Substitutions in a minibinder against Cmr5

The target was the CRISPR type III-B/RAMP module-associated protein Cmr5.

Target sequence: MTENNIDKKCAKYGFEICDHAKVIYDILNEKLKELQEKNPINLVKIAKEIYKDVIDNLSREQDVKDFERYVRIDVLEKLEQDAKRIQRKNISDKEKIKEFSRERKFSTFARKCESSIRKTLGILSSDGVFAAMVWIESNEKEDHYRAIKYQISKFLHEILGDNGFSGDPRKLMEETLNACSDISQMFFIKQTLERMLTYALYRMRSQRDLQR

Starting binder sequence: MNFSEEMYEIYQHLKALFWLVTESDPNYPLYKERKKEALELGRKYSKDDPEIKKLFEEFLEELKKK

Predicted structure:
């Protein structure tokens, strides 16, 4: 694999941390916006229908569907919980719909992701690959860390698939530990992950500048 | 030429974005959105930086071939 080809893969998998999440946010927000024009008020039923509609919309976008299957973006996965909470409020049906259909801001996800990637890069640079993977694992309760972990697993599979990286995020820690027993491979992983995560940072900063 | 740190990051991001549009699978779900973004950002920053203008002109040439 040439230097340029590795660089392009770093950019692809780095960009996808946010880009796949943005697809999910955009589809969800489209469905919530459509809801504002409707009369019915069983929010729990509506939340279940919207969840199904979003997942169905991903059926022709297999990479994003596979991403969501593991990552489970919080704003999508918590729709039913949100509906139950809002349904119990002592406010009008119109106000309930307005609150439930409020835009889930992708910028919130992107900011958390940028902060987490900066932290991960710092640990990777100063403490090495294993420490960075432990840090990611210890934070996997957060959807943006699961997104980071998922894309790292796919990236390492793409560049080191013949060297024990299966692409399964559940095996990432084990496979990384095995790979890091070879010092040359450890430095290659460190360098390429630093570059991948740096491209992710460039992407996240650009999203703020575009004002979309 | 001497880039500020901000312009260096923008240059690297645009270079990567142009790669992903010209060389990636057109069936990737975000291809059209990335292409639109590449055109918008390329036009925006070409006004202020000749290296980005050159990069953008090369991108446009490659895009015609696709």
């Amino acid at each position: 694999m040439t230097e340029n080809n590795i660089d392009k893969k770093c950019a692809k998998y780095g960009f996808e941390i946010c880009d796949h999440a943005k697809v999910i946010y955009d589809i969800l927000n489209e469905k919530l916006k459509e809801l504002q024009e409707k009369n019915p008020i069983n929010l729990v039923k509506i939340a279940k229908e919207i969840y199904k509609d979003v997942i169905d919309n991903l059926s022709r976008e297999q990479d994003v569907k596979d991403f969501e299957r593991y990552v489970r973006i919080d704003v999508l996965e918590k729709l039913e919980q949100d509906a139950k909470r809002i349904q119990r409020k002592n406010i009008s049906d119109k106000e309930k719909i307005k609150e439930f259909s409020r835009e889930r801001k992708f910028s919130t996800f992107a900011r958390k992701c940028e902060s987490s990637i900066r932290k991960t890069l710092g640990i990777l640079s100063s403490d090495g690959v294993f420490a960075a993977m432990v840090w990611i694992e210890s934070n996997e309760k957060e959807d943006h860390y699961r997104a980071i972990k998922y894309q790292i697993s796919k990236f390492l599979h793409e560049i080191l698939g013949d060297n024990g990286f299966s692409g399964d995020p559940r095996k990432l820690m084990e496979e990384t530990l095995n790979a890091c027993s070879d010092i040359s491979q450890m430095f290659f992983i460190k360098q390429t992950l630093e570059r991948m995560l740096t491209y992710a940072l460039y992407r996240m900063r650009s999203q703020r500048d575009l004002q979309r | 030429m001497n880039f500020s740190e901000e312009m260096y990051e923008i240059y690297q991001h645009l270079k990567a974005l142009f790669w992903l549009v010209t060389e990636s699978d057109p069936n990737y779900p975000l291809y059209k959105e990335r292409k639109k973004e590449a055109l918008e950002l390329g036009r925006k920053y070409s006004k202020d930086d000749p290296e980005i203008k050159k990069l953008f002109e090369e991108f446009l040439e490659e895009l015609k071939k696709k």

All structures and binding effects described here were predicted by computation, and none was measured.

Round 1 introduced E33R+L41Y, and computed binding went up. On the binder's second helix, Glu33 had formed a salt bridge with target Lys22 while lying uncomfortably close to the like charge of target Asp26. Arginine reversed the arrangement, pairing with Asp26. Further along that helix, Leu41 had touched only target Leu210, whereas tyrosine also lay against Ser206 and Asp209 and hydrogen-bonded to the Ser206 backbone. Either the new charge pairing or the broader ring could have helped. The double variant became the incumbent.

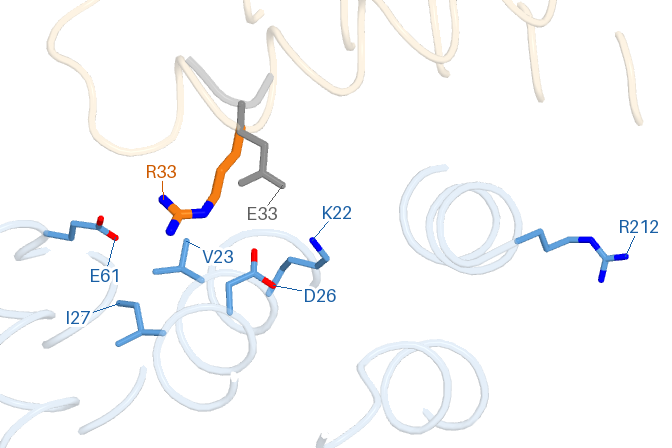
E33R is shown near target Lys22, Val23 and Asp26, with the old side chain gray, the new one orange and target residues blue. In every panel, a dashed line is a polar contact in that particular model; a bond that most other predictions lack is treated as absent in the text.

In round 2, E23Y+E40I ranked lower than the incumbent. Glu23, on the binder's first helix, had both rested against target Lys8 and formed a salt bridge with it, and tyrosine kept only the packing. On the second helix, Glu40 had touched target Leu210, but isoleucine found no stable partner. Either loss might have mattered, and neither substitution was kept.

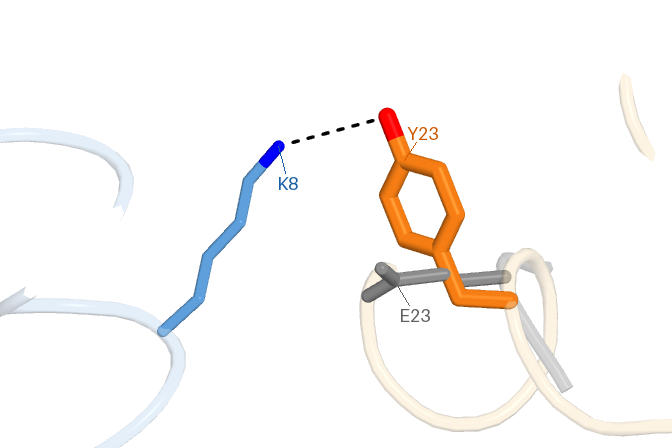
E23Y is shown beside target Lys8.

Round 3 tried E37F alone, and the predicted effect was strongly negative. Binder Glu37, in the second helix, had made a salt bridge with target Arg203, a hydrogen bond to Gln207 and a contact with Leu210. Phenylalanine can supply neither polar interaction, which may have mattered in this design. The variant could not be placed reliably on the target, however, so its contacts offered no explanation.

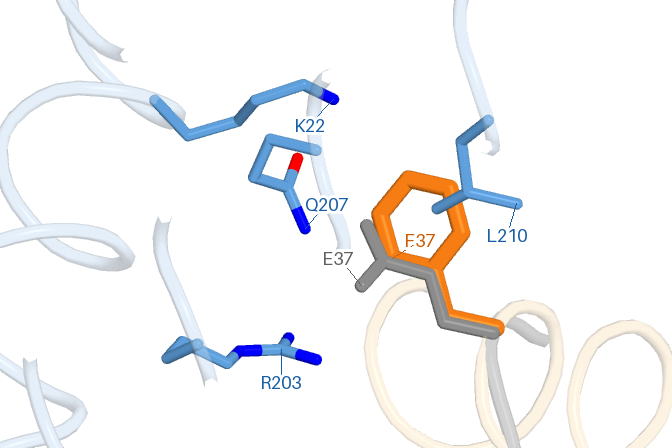
E37F is shown near target Arg203, Gln207 and Leu210, with the variant laid onto the earlier design's pose.

With L17Y+E37Q in round 4, the modelled interface deteriorated sharply. Tyrosine at binder position 17, in the first helix, preserved the leucine's contact with target Phe15 and also reached Arg203, hydrogen-bonding to it. Gln37 hydrogen-bonded to Arg203 too, but the glutamate's salt bridge and its contacts with Gln207 and Leu210 were gone. Binder Leu20 and Leu30 also lost contact with target Ala11 and Asp19, respectively. The larger ring may have shifted the fit, or the missing charge may have hurt; the pair could not distinguish these.

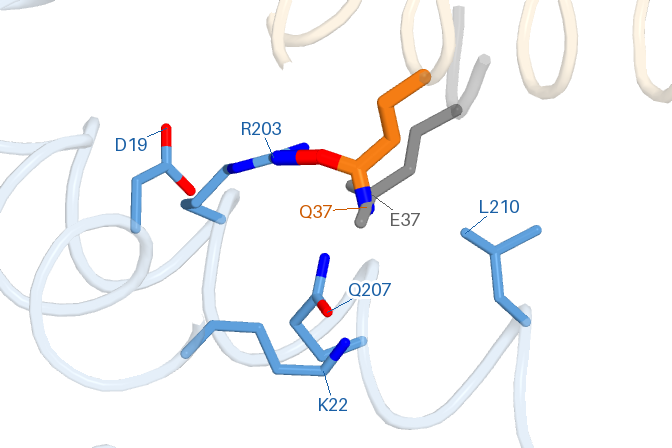
E37Q is shown among target Lys22, Arg203, Gln207 and Leu210.

Round 5 made the single substitution P29F, which ranked higher. Pro29, in the loop leading into the binder's second helix, had touched only target Glu61. Phenylalanine kept that contact and extended to target Val23 and Val64. Covering these hydrophobic side chains with an aromatic ring was the likely benefit, and it came despite binder Tyr28 losing a hydrogen bond to target Glu16. Phe29 was carried forward.

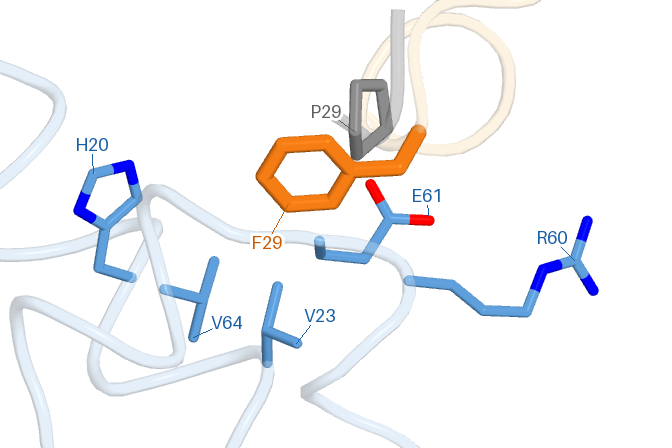
P29F is shown near target Val23, Glu61 and Val64.

After E23A+Y41F in round 6, computed binding was essentially unchanged. Binder Ala23 no longer engaged target Lys8. Phe41 still lay against target Ser206 and Leu210 but, lacking a hydroxyl, gave up the backbone hydrogen bond. Neither polar interaction appeared indispensable, although a new salt bridge between binder Glu37 and target Lys22 could have masked a cost. The incumbent stayed.

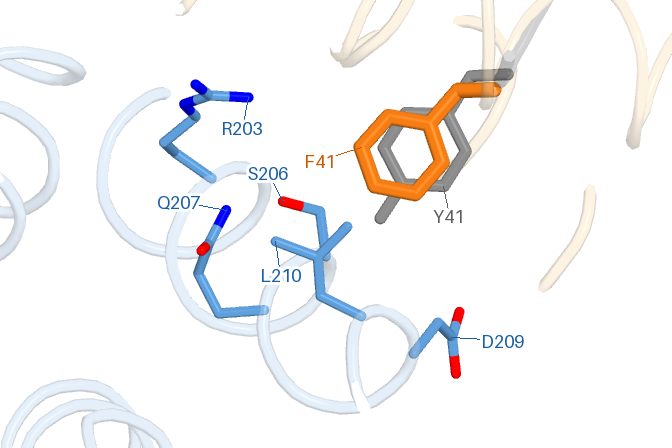
Y41F is shown beside target Ser206 and Leu210.

Round 7 combined R33Y+E37R, and the design ranked far lower. The substitutions removed the second helix's salt bridges to target Asp26 and Arg203, and put a positive charge where the acid facing Arg203 had been. Repulsion was a plausible cause, but no dependable model of the complex emerged to show it or to separate the two changes.

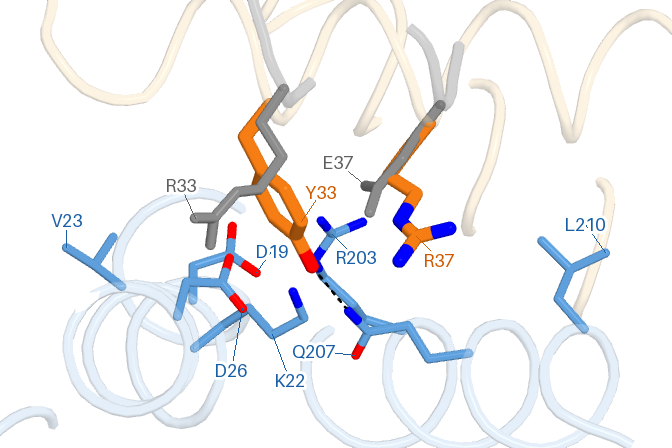
R33Y+E37R is shown with target residues including Lys22, Asp26, Arg203 and Gln207.

For E9K+A16K in round 8, the predicted effect was strongly negative. In the binder's first helix, Glu9 had rested on target Tyr202 and paired with Arg205, while Ala16 had sat against Phe15 and Tyr199. The variant's position on the target was too uncertain to read new contacts. From the incumbent's structure, one could infer that Lys9 would repel Arg205 and that Lys16 would force a long, charged side chain into a space suited to a methyl group.

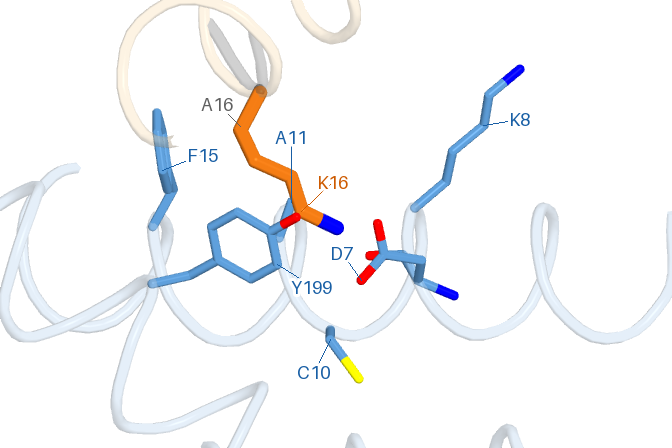
A16K is shown near target Ala11, Phe15 and Tyr199, with the variant laid onto the earlier design's pose.

Round 9 brought Q12T+E23D, and the modelled interface improved. Both substitutions shortened side chains on the binder's first helix. Gln12 had touched target Tyr202, while threonine contacted Tyr199 as well, perhaps because its compact, branched shape suited these rings. Asp23 retained the salt bridge to target Lys8 without the glutamate's packing, and binder Glu9 now also packed against target Arg205. The gain could not be assigned to either substitution, and both entered the incumbent.

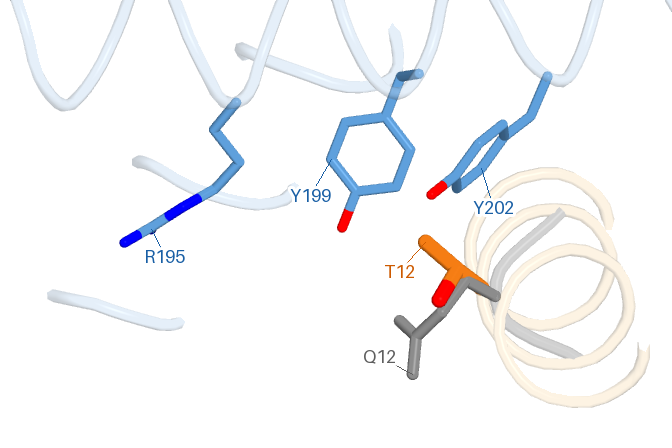
Q12T is shown beside target Tyr199 and Tyr202.

Computed binding went down with D23N+R33Y in round 10. The neutral Asn23 lost hold of target Lys8, and Tyr33 exchanged the arginine's salt bridge to target Asp26 for contact with target Val23. Because alanine at binder position 23 had been tolerated in round 6, losing the Asp26 pairing was the more tempting explanation, though this round did not isolate it. The variant was dropped.

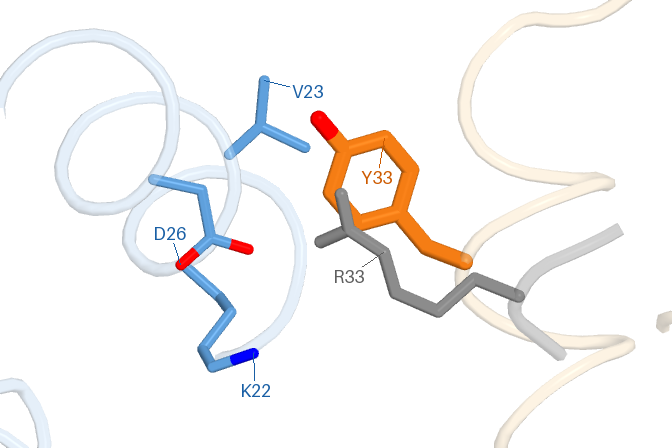
R33Y is shown near target Lys22, Val23 and Asp26.

Round 11 tested E37F+Y41D, which ranked about level with the incumbent. Binder Phe37 gave up the polar contacts with target Arg203 and Gln207 and settled against Leu210, the residue Tyr41 had covered, while Asp41 made no lasting contact. E37F had fared very badly in round 3, so its effect evidently depended on context. Removing the ring at position 41 may have made room for one at 37, but the incumbent had also changed between the rounds. The pair was not adopted.

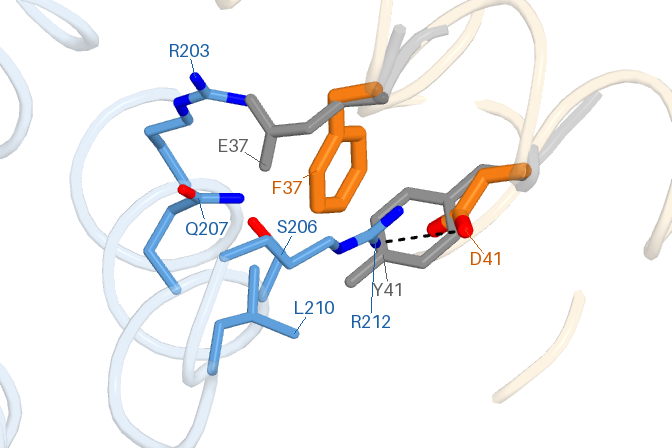
E37F+Y41D is shown near target Arg203, Gln207 and Leu210.

With E9L in round 12, computed binding fell steeply. Binder Glu9 had lain against target Tyr202 and Arg205 while pairing with the arginine's charge. Leucine only grazed Tyr202. This lone substitution suggested that the glutamate mattered for both its charge and its fit.

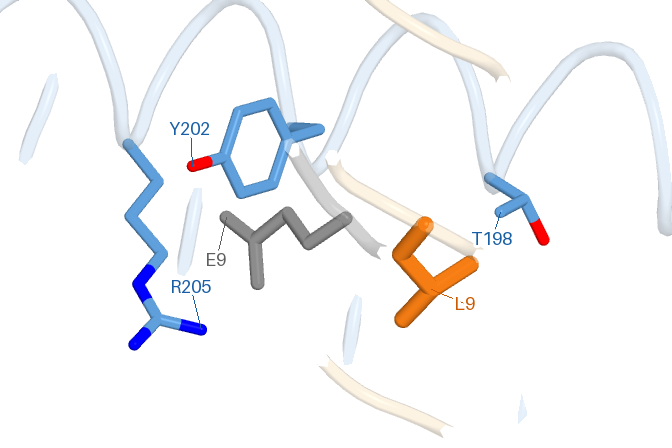
E9L is shown beside target Tyr202 and Arg205.

Round 13 introduced H13D, and the modelled interface deteriorated badly. His13, on the binder's first helix, had nestled among target Phe15, Tyr202, Arg203 and Ser206, hydrogen-bonding to the arginine and serine. Aspartate made only marginal contact with these residues. Although an acid near Arg203 might look attractive, the site seemed to need the histidine's combination of a flat ring and hydrogen-bonding nitrogens.

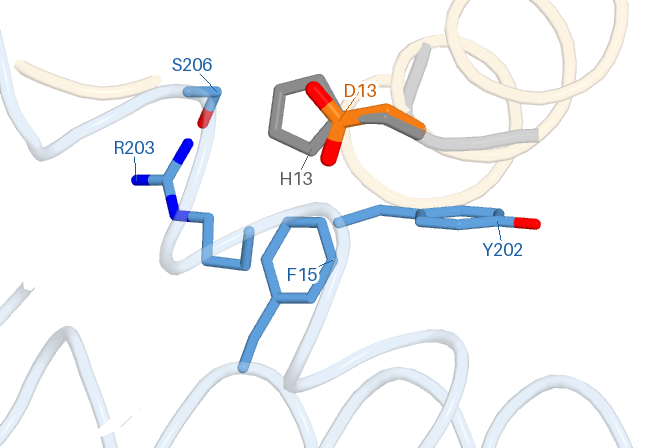
H13D is shown among target Phe15, Tyr202, Arg203 and Ser206.

In round 14, the predicted effect of E9F was negative. Binder Phe9 maintained the packing on target Tyr202 and Arg205 but could not form the salt bridge, and binder Glu6 came close to the like-charged target Asp209. The loss was milder than with leucine, suggesting that a ring could replace the glutamate's surface contact without making up for its charge. Glu9 stayed.

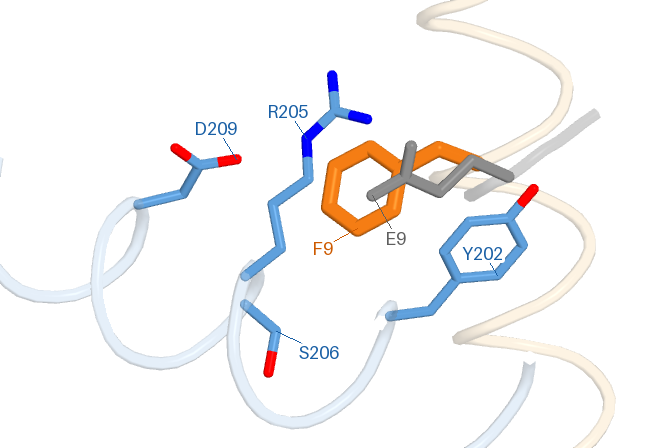
E9F is shown near target Tyr202, Arg205 and Asp209.

L20H+R34I, in round 15, ranked much lower. On the binder's first helix, histidine touched the same target residues as Leu20 had, Lys12 and Phe15, though with a more polar surface. On the second, Ile34 lost the arginine's salt bridge to target Asp19 and scarcely reached the target. Binder His13 also lost its hydrogen bonds to target Arg203 and Ser206, so the disturbance apparently spread beyond the substituted sites. Which change caused it remained unresolved.

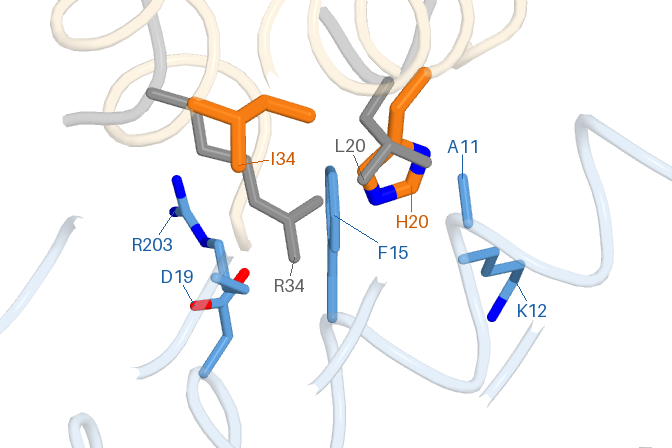
L20H+R34I is shown near target Lys12, Phe15, Asp19 and Arg203.

The best design was therefore the incumbent from round 9, carrying Q12T+E23D+P29F+E33R+L41Y. It ranked far higher than the starting binder, and its interface was predicted with confidence.

Final binder sequence: MNFSEEMYEIYTHLKALFWLVTDSDPNYFLYKRRKKEALEYGRKYSKDDPEIKKLFEEFLEELKKK

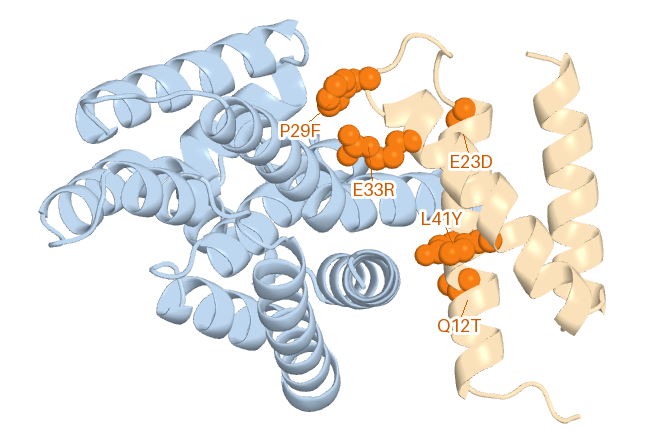
The whole final complex is shown with the target pale blue, the binder pale orange and the side chains that differ from the start as orange spheres.

For this target, the predictions favored a first helix fitted closely against Phe15, Tyr199 and Tyr202. The clearest preferences on the binder were histidine at 13, for packing and hydrogen bonding, and glutamate at 9, opposite target Arg205. Less directly, they supported compact side chains at 12 and 16 and leucines at 17 and 20, with Trp19 lying untested against target Asp7 and Lys8. In the loop, they favored phenylalanine at 29, reaching the hydrophobic surface at target Val23.

Along the second helix, the favored pattern was arginines at 33 and 34 facing target Asp26 and Asp19, glutamate at 37 facing Arg203, and an aromatic ring over Leu210. That ring usually came from position 41, although Phe37 was tolerated alongside Asp41. The best design had an acid at 23 for target Lys8, but this pairing appeared dispensable. The predictions argued against hydrophobic replacements for Glu9, aspartate at 13 and, more tentatively, added bulk at 16 or 17 and positive charges opposite the target's Arg203 and Arg205.